# Mutations in a nanobody designed against a Caulobacterales PRC-barrel protein

The starting design was a 124-residue nanobody (VHH) modelled against a PRC-barrel domain-containing protein from Caulobacterales. All structures and binding effects described here were computed, and none was measured.

Target sequence: MTDDDIPILSAPPPEHWDESFAQGLVGKIMLVNLTFLDAEGELEGREAFYGVVITADAEEGILLDLLGPQDGDTTTLPPQTSNIVAAAPGLYPLTDGETVENPDFLSSWTIAGPEEPANDPE

Starting design: QVKLEESGGGSVQTGGSLRLTCAASGRTNSNFFMGWFRQAPGKEREFVSGIYGSGFYTGYADSVKGRFTISRDNAKNTVDLQMNSLKPEDTAIYYCAATDIVPLGYSESDMKYWGQGTQVTVSS

Folding the sequences together gives this model.
């Protein structure tokens, strides 16, 4: 990068990460909702799963030890806390039609479709 | 640590077909994103197709929609890319890529693991 570089961040900007909130996630049950979009921004699919937050790190992300149908697996969420909220008591649906009761937190993630306008082959 | 191995590359004529396979070994799970990127001579590496999660969500670059089909076998921990109606423009090194971090897009910066690449050559 040159001396007058415009920063392009591959990781979320620091304002997307609240450290004290993140540390409060550790040991808690988080429900994860993923929404997949196509290149036109239309819905292509949804996934819902849950797990225990093992670590929450501003550089490495939020590591979950998955439970229920995916017991024994892990996944990592991007290092972002702005899309995480405390969950109200209740039953929450999972992808497979089962439910999770009273998770501590909900998170929602939108996975953007592939970029289109600049990628036309000539 | 996850290792990715591609197979199935080669040379075909325009209109032909090839099937690429990517095998993952090491710790993976059903929420593991796997996909294909390609790099043609003189161009940046670009997303081709990907598959995510137990729901088998699939995505495709517009340039390959309708011609390429991605599929996953969770028992074998493999992902296949069936490439039909191949064109000279599809000539590239094809890389399998994967991540255990939920990707927010399909850029190469979202990927954690890469294969060594396999050459696909489509002659006119």

Residues are numbered sequentially along each chain, without an antibody numbering scheme.

The binder's CDR3 lay along the target's strands. Asp100 and Val102 formed backbone hydrogen bonds with target Thr76, as Leu104 did with target Ala112, and the Val102 side chain nestled among target Leu34, Leu77 and Ile111. In CDR2, Tyr52 and Tyr57 rested on target Phe36, while framework Phe47 met target Pro114. Each variant was made from the best design so far, the incumbent, and compared with it.

## 1. Y52L

Binder Tyr52, in CDR2, lay against target Phe36. Replacing it with leucine left the modelled interface essentially unchanged, and the starting design remained the incumbent. Leu52 kept the contact, suggesting that an aliphatic group could cover this ring about as well as an aromatic one.

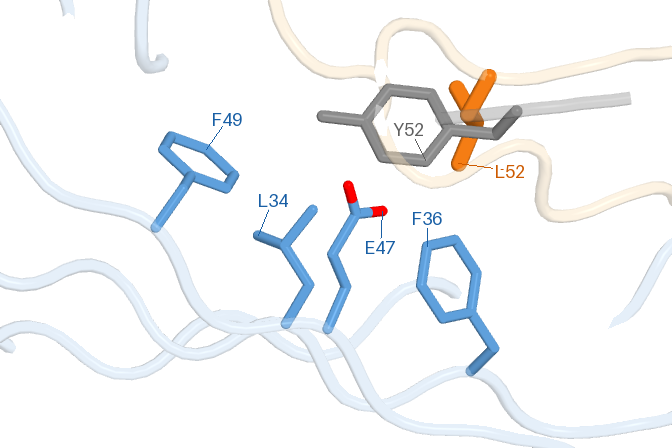
Y52L, with the old side chain in gray, the new one in orange, and target Leu34, Phe36, Glu47 and Phe49 in blue. Throughout, dashed lines are the polar contacts of just the one model drawn; the text follows the consensus of the predictions, so the two can differ.

## 2. Y57L

Binder Tyr57, also in CDR2, contacted target Phe36 and Glu44 and hydrogen-bonded to the latter. The leucine variant was about as likely to bind, by the model, and was not retained. Leu57 lost Glu44 but lay against target Phe36 and Gly45, while binder Ser30 and Asn31 gained contacts with target Asp73 and Thr75, respectively. The tyrosine's hydrogen bond appeared dispensable, or was offset by these gains.

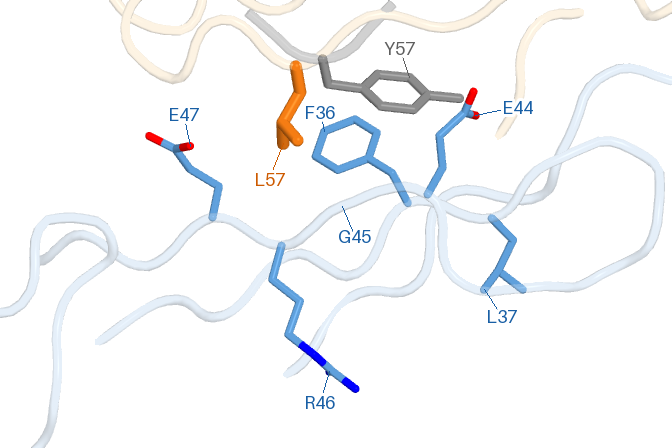
Y57L beside target Phe36, Glu44, Gly45 and Glu47.

## 3. Y57G and L104I

This variant changed binder Tyr57, which spanned target Phe36 and Glu44, and CDR3 Leu104, which rested on target Pro78 and bonded to the backbone of target Ala112. The modelled interface deteriorated, and both mutations were dropped.

The binder shifted position. Gly57 made a backbone hydrogen bond to target Glu44 and binder Phe56 moved onto target Phe36, but Ile104 found no stable partner. Binder Val102 and Tyr106 lost target Leu77 and Ile111, respectively. Removing a ring or introducing a β-branched side chain could each have loosened the fit.

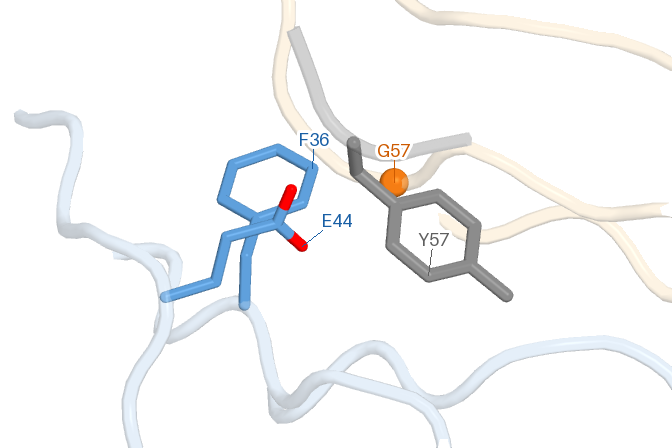
Y57G near target Phe36 and Glu44, with the old binder superimposed on the new pose.

## 4. S54R and P103W

In the binder, CDR2 Ser54 only grazed target Glu47 and Gln70, and CDR3 Pro103 made slight contact with target Ile111. With arginine and tryptophan in their places, the design was far less likely to bind, by the model, and was discarded. No reliable binding arrangement emerged, so new contacts could not be assigned. Either bulky residue, or the loss of proline, might have been responsible.

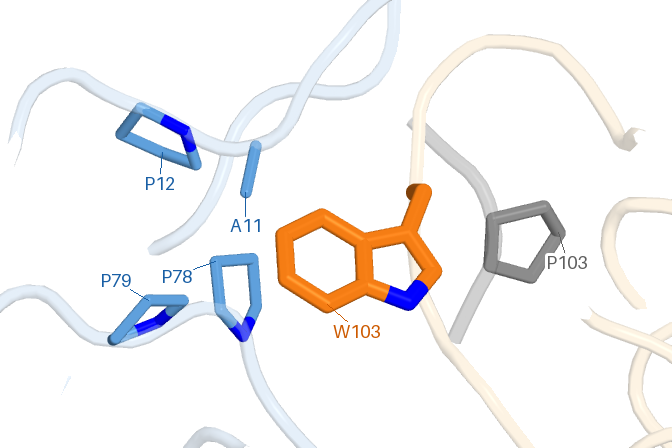
P103W with target Ala11, Pro12, Pro78 and Pro79.

## 5. P103N

Binder Pro103, at the edge of target Ile111, was changed alone to asparagine. The modelled interface deteriorated sharply, and proline was kept. The binder again could not be placed with confidence. Because proline restricts backbone rotation, it may have held Val102 and Leu104 in position for their backbone hydrogen bonds, despite touching little itself.

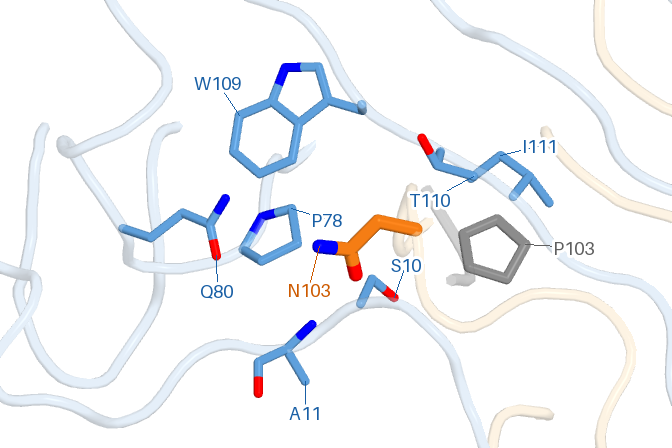
P103N with target Pro78, Gln80, Trp109 and Ile111.

## 6. T58N and Y106M

Binder Thr58, in CDR2, brushed target Glu44, and CDR3 Tyr106 lay along the target from Ile111 to Pro114. With both mutations the modelled interface improved, and this variant became the incumbent.

Asn58 remained marginal. Met106 contacted target Phe36, Gly113 and Pro114 and formed a backbone hydrogen bond with target Ala112. A flexible, nonpolar chain may have fitted this surface more easily than tyrosine, although neither mutation was tested alone.

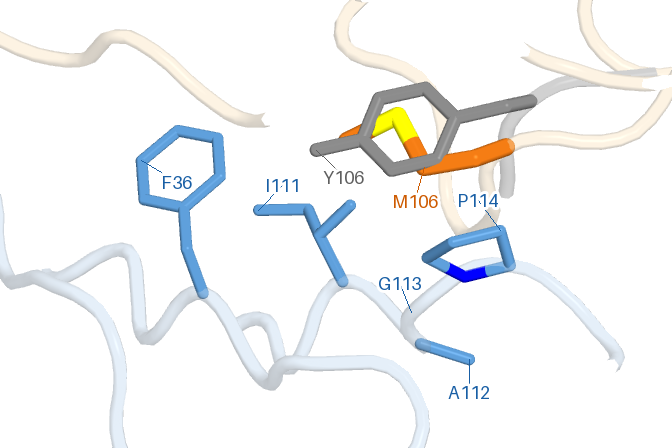
Y106M beside target Phe36 and the stretch from Ile111 to Pro114.

## 7. M106L

Leucine replaced binder Met106, which bridged target Phe36, Gly113 and Pro114 and bonded to the backbone of target Ala112. The modelled interface held roughly steady, and methionine stayed. Leu106 retained only Gly113 and Pro114, and binder Tyr57 lost a backbone hydrogen bond to target Glu47. Nonpolar coverage of the Gly113–Pro114 segment therefore seemed more important than reaching Phe36.

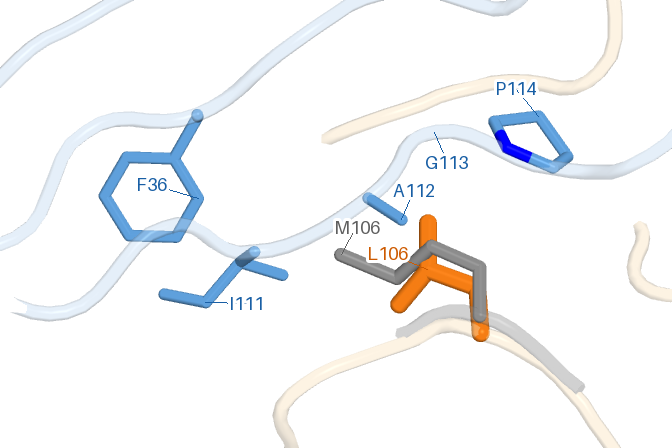
M106L near target Phe36, Ala112, Gly113 and Pro114.

## 8. Y52R

In the incumbent, binder Tyr52 sat against target Leu34 and Phe36. Arginine made the design more likely to bind, by the model, and was carried forward.

Arg52 preserved both contacts and added a salt bridge to target Glu47. Binder Ser54 also hydrogen-bonded to that glutamate, while binder Tyr57 lost its bond to it and framework Lys65 lost a salt bridge to target Glu44. Arginine probably suited this boundary between nonpolar and acidic surface because its hydrocarbon stem could pack while its charged tip reached the carboxylate.

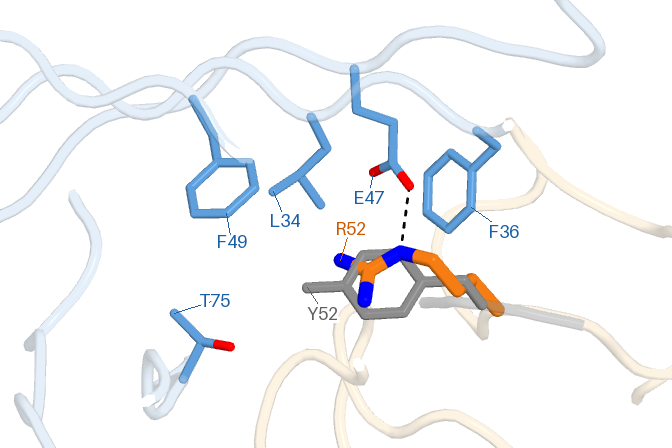
Y52R among target Leu34, Phe36, Glu47, Phe49 and Thr75.

## 9. S30F and R52I

Binder Ser30, in CDR1, hydrogen-bonded to target Asp73, and Arg52 engaged target Leu34, Phe36 and Glu47. The double variant was less likely to bind, by the model, and the incumbent stood.

Phe30 made no lasting contact, and Ile52 touched only target Phe36. Binder Asn31 and Ser54 lost hydrogen bonds to target Gln70 and Glu47, respectively. Gains elsewhere, including the restored Lys65 salt bridge, evidently did not compensate. Both mutations removed a polar partner from an acidic target residue, so either could have contributed.

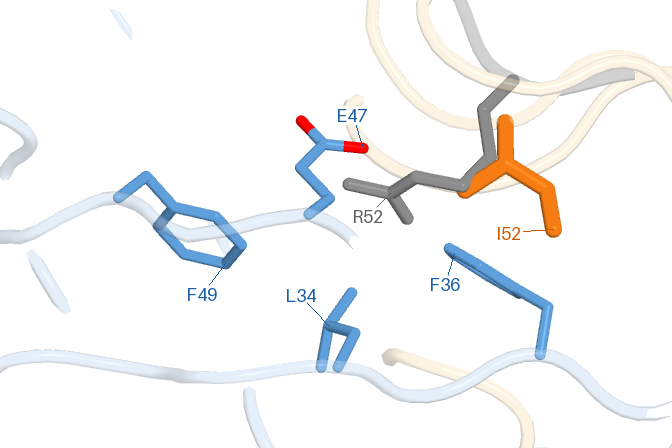
R52I beside target Leu34, Phe36, Glu47 and Phe49.

## 10. M106H

Binder Met106, lying across target Phe36, Gly113 and Pro114, became histidine. A large deterioration of the modelled interface followed, and the mutation was dropped.

His106 kept Gly113 and Pro114 and hydrogen-bonded to the backbone of target Ala112. However, binder Val102 lost target Ile111, and binder Phe56 lost target Glu47. Leucine had also given up Phe36 without penalty, so the likelier cause was a small polar ring that suited this surface poorly and disturbed nearby packing.

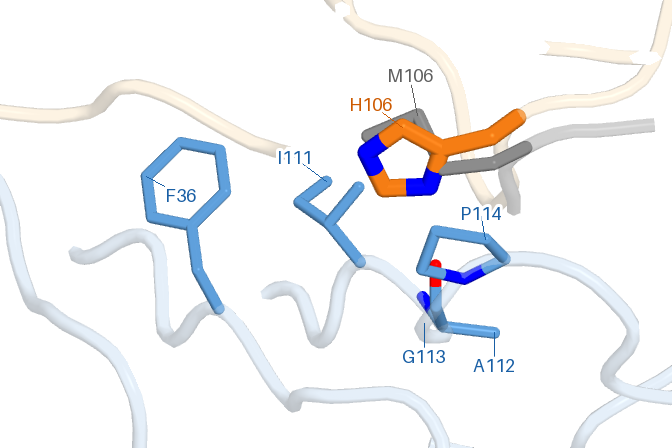
M106H with target Phe36, Ile111, Ala112, Gly113 and Pro114.

## 11. G105L

Binder Gly105, in CDR3, lightly touched target Ile111 and Ala112. The leucine variant was much less likely to bind, by the model, and was not adopted.

Leu105 rested on target Ala112, binder Met106 gained target Ile111, and framework Asp62 approached the similarly charged target Glu116. These changes hardly explained so large an effect. The loop may have required a backbone conformation that glycine adopts more readily.

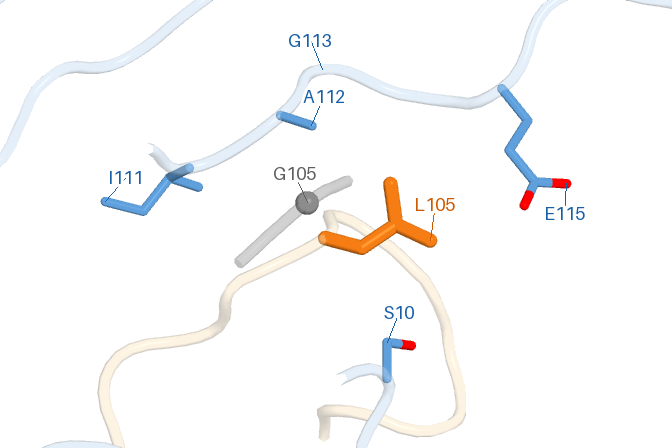
G105L beside target Ile111, Ala112, Gly113 and Glu115.

## 12. I101R

Arginine was introduced at CDR3 Ile101, which lay against target Thr76 and Pro78. The modelled interface deteriorated greatly, so isoleucine remained.

Arg101 kept target Thr76 and hydrogen-bonded to the backbone of target Glu60, but lost target Pro78. Binder Arg27 gained a salt bridge to target Asp73. The new polar contacts apparently could not replace compact hydrophobic packing beside the paired backbones.

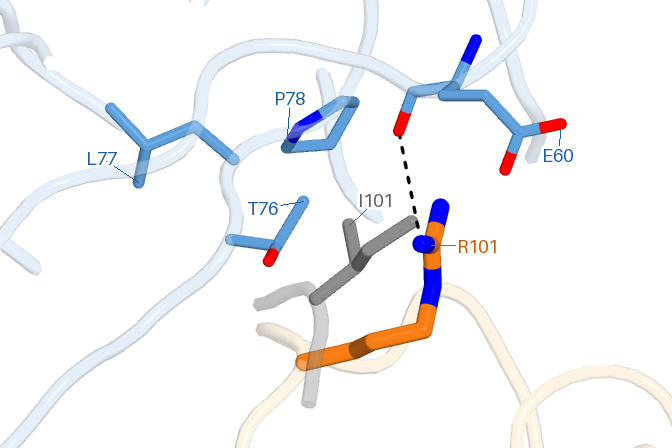
I101R near target Glu60, Thr76, Leu77 and Pro78.

## 13. R52K and P103I

Binder Arg52 contacted target Leu34, Phe36 and Glu47, whereas Pro103 just reached target Ile111. Lysine and isoleucine at these positions left the design far less likely to bind, by the model, and neither was kept. The complex could not be modelled with confidence. Loss of proline was a plausible cause, given variant 5, but the effect of lysine was not isolated.

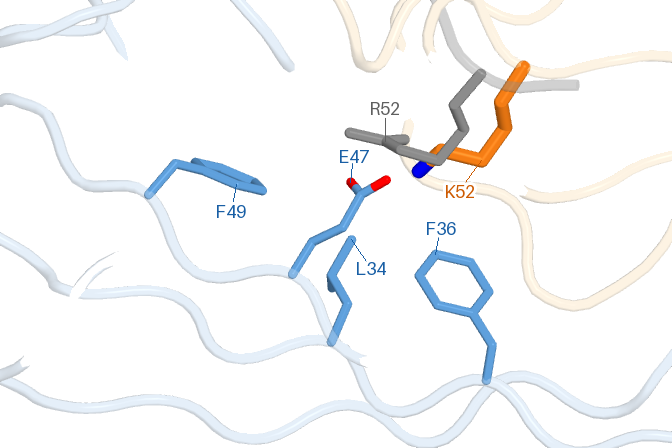
R52K with target Leu34, Phe36, Glu47 and Phe49.

## 14. S30G and G105L

This variant altered binder Ser30, hydrogen-bonded to target Asp73, and Gly105, which skimmed target Ile111 and Ala112. The modelled interface deteriorated, leaving the incumbent in place.

Gly30 only brushed target Asp73 and Thr74, Leu105 again met target Ala112, and binder Tyr57 lost target Glu44. G105L had been unfavorable alone and probably contributed here. The contacts did not explain why the decline was smaller than in variant 11.

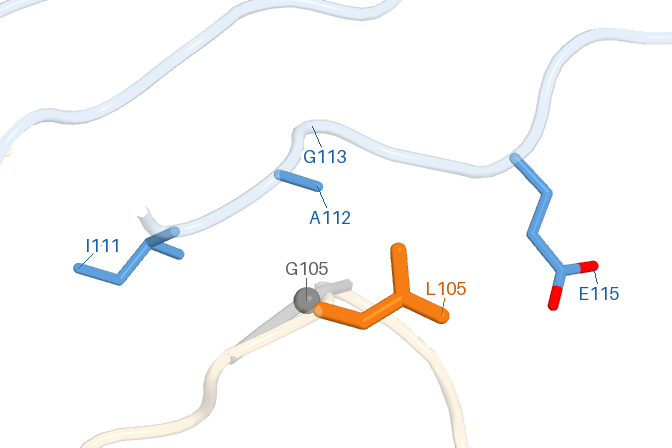
G105L with target Ile111, Ala112, Gly113 and Glu115.

## 15. Y57P

Binder Tyr57, resting on target Phe36 and Glu44, was changed to proline. The variant was less likely to bind, by the model, and was set aside. Pro57 scarcely reached Glu44 and left Phe36, while binder Phe56 lost target Glu47. Since leucine had been tolerated, the position probably needed enough reach to cover Phe36, although proline's backbone constraint may also have mattered.

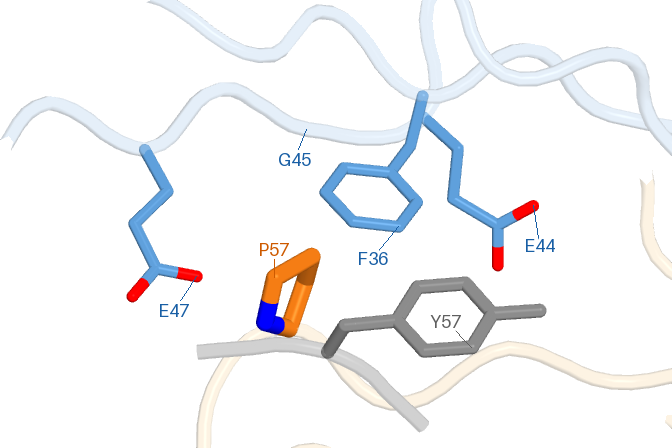
Y57P beside target Phe36, Glu44, Gly45 and Glu47.

## 16. F56Y

Binder Phe56, in CDR2, lay against target Glu47, Thr95 and Asp96. Tyrosine produced no appreciable change in the modelled interface and was not carried forward. Tyr56 kept Glu47 and Thr95 but lost Asp96. Its hydroxyl found no hydrogen-bonding partner on the target, which may explain the lack of gain.

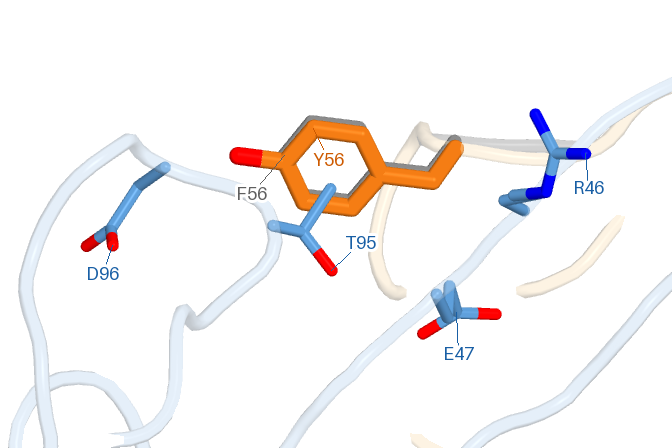
F56Y near target Arg46, Glu47, Thr95 and Asp96.

## 17. F56G

Glycine replaced binder Phe56, removing the ring that met target Glu47, Thr95 and Asp96. The modelled interface improved, and the variant became the incumbent. Gly56 had no persistent target contact, so direct interactions did not account for the gain. An aromatic ring may have been a poor match for this polar, acidic patch, or glycine may have let CDR2 settle more comfortably.

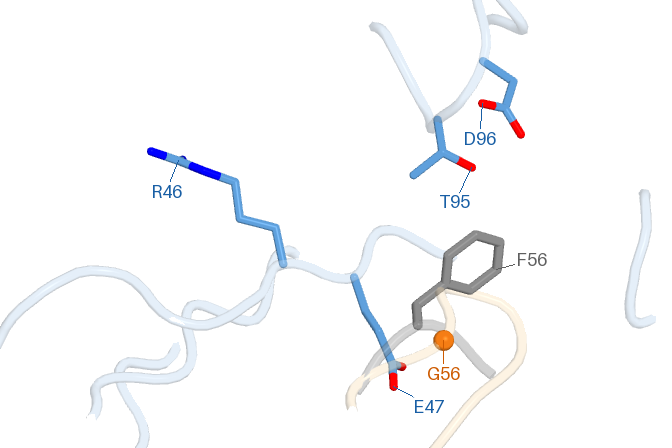
F56G near target Arg46, Glu47, Thr95 and Asp96.

## The final design

Variant 17 was the best design overall and carried Y52R, F56G, T58N and Y106M. By the model, it was far more likely to bind than the starting design, and its interface was predicted with confidence.

Final sequence: QVKLEESGGGSVQTGGSLRLTCAASGRTNSNFFMGWFRQAPGKEREFVSGIRGSGGYNGYADSVKGRFTISRDNAKNTVDLQMNSLKPEDTAIYYCAATDIVPLGMSESDMKYWGQGTQVTVSS

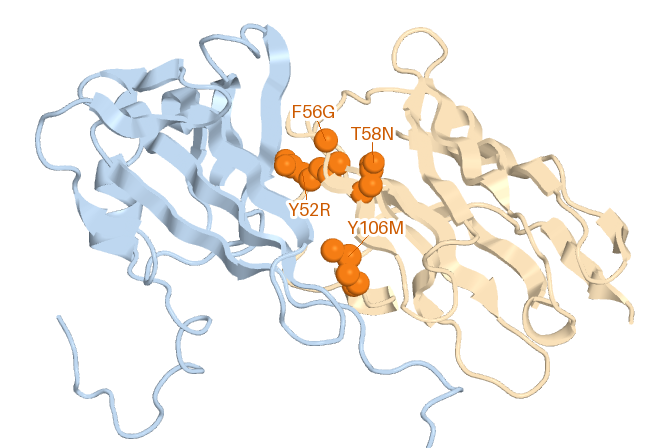
The final complex, with the target in pale blue, the binder in pale orange and the side chains that differ from the start as orange spheres.

## What the target wants from a binder

The predictions favored a nonpolar CDR3 anchored by backbone hydrogen bonds from Val102 to target Thr76 and from Leu104 to target Ala112. In the final model, Ile101 covered target Thr76 and Pro78, Val102 met target Leu34, Leu77 and Ile111, and Leu104 lay on target Pro78 and Trp109. Position 106 was best served by methionine or leucine over target Gly113 and Pro114. Pro103 and Gly105 were worth preserving, probably for the shape they gave the loop.

In CDR2, the model preferred arginine at 52, which in the final design paired with target Glu47 and hydrogen-bonded to target Thr75. It also favored glycine at 56 and a side chain at 57 large enough to reach target Phe36, such as tyrosine or leucine. Around the edge, binder Asn29 and Asn31 bonded to the backbone of target Thr74, and framework Lys65 paired with target Asp38. Binder Asp62 remained near the like charge of target Glu40 and was never varied.

The predictions argued against replacing Pro103, adding bulk at 105, or placing arginine at 101, histidine at 106 or proline at 57. They favored a well-shaped hydrophobic loop and a well-placed positive charge over simply making more contacts.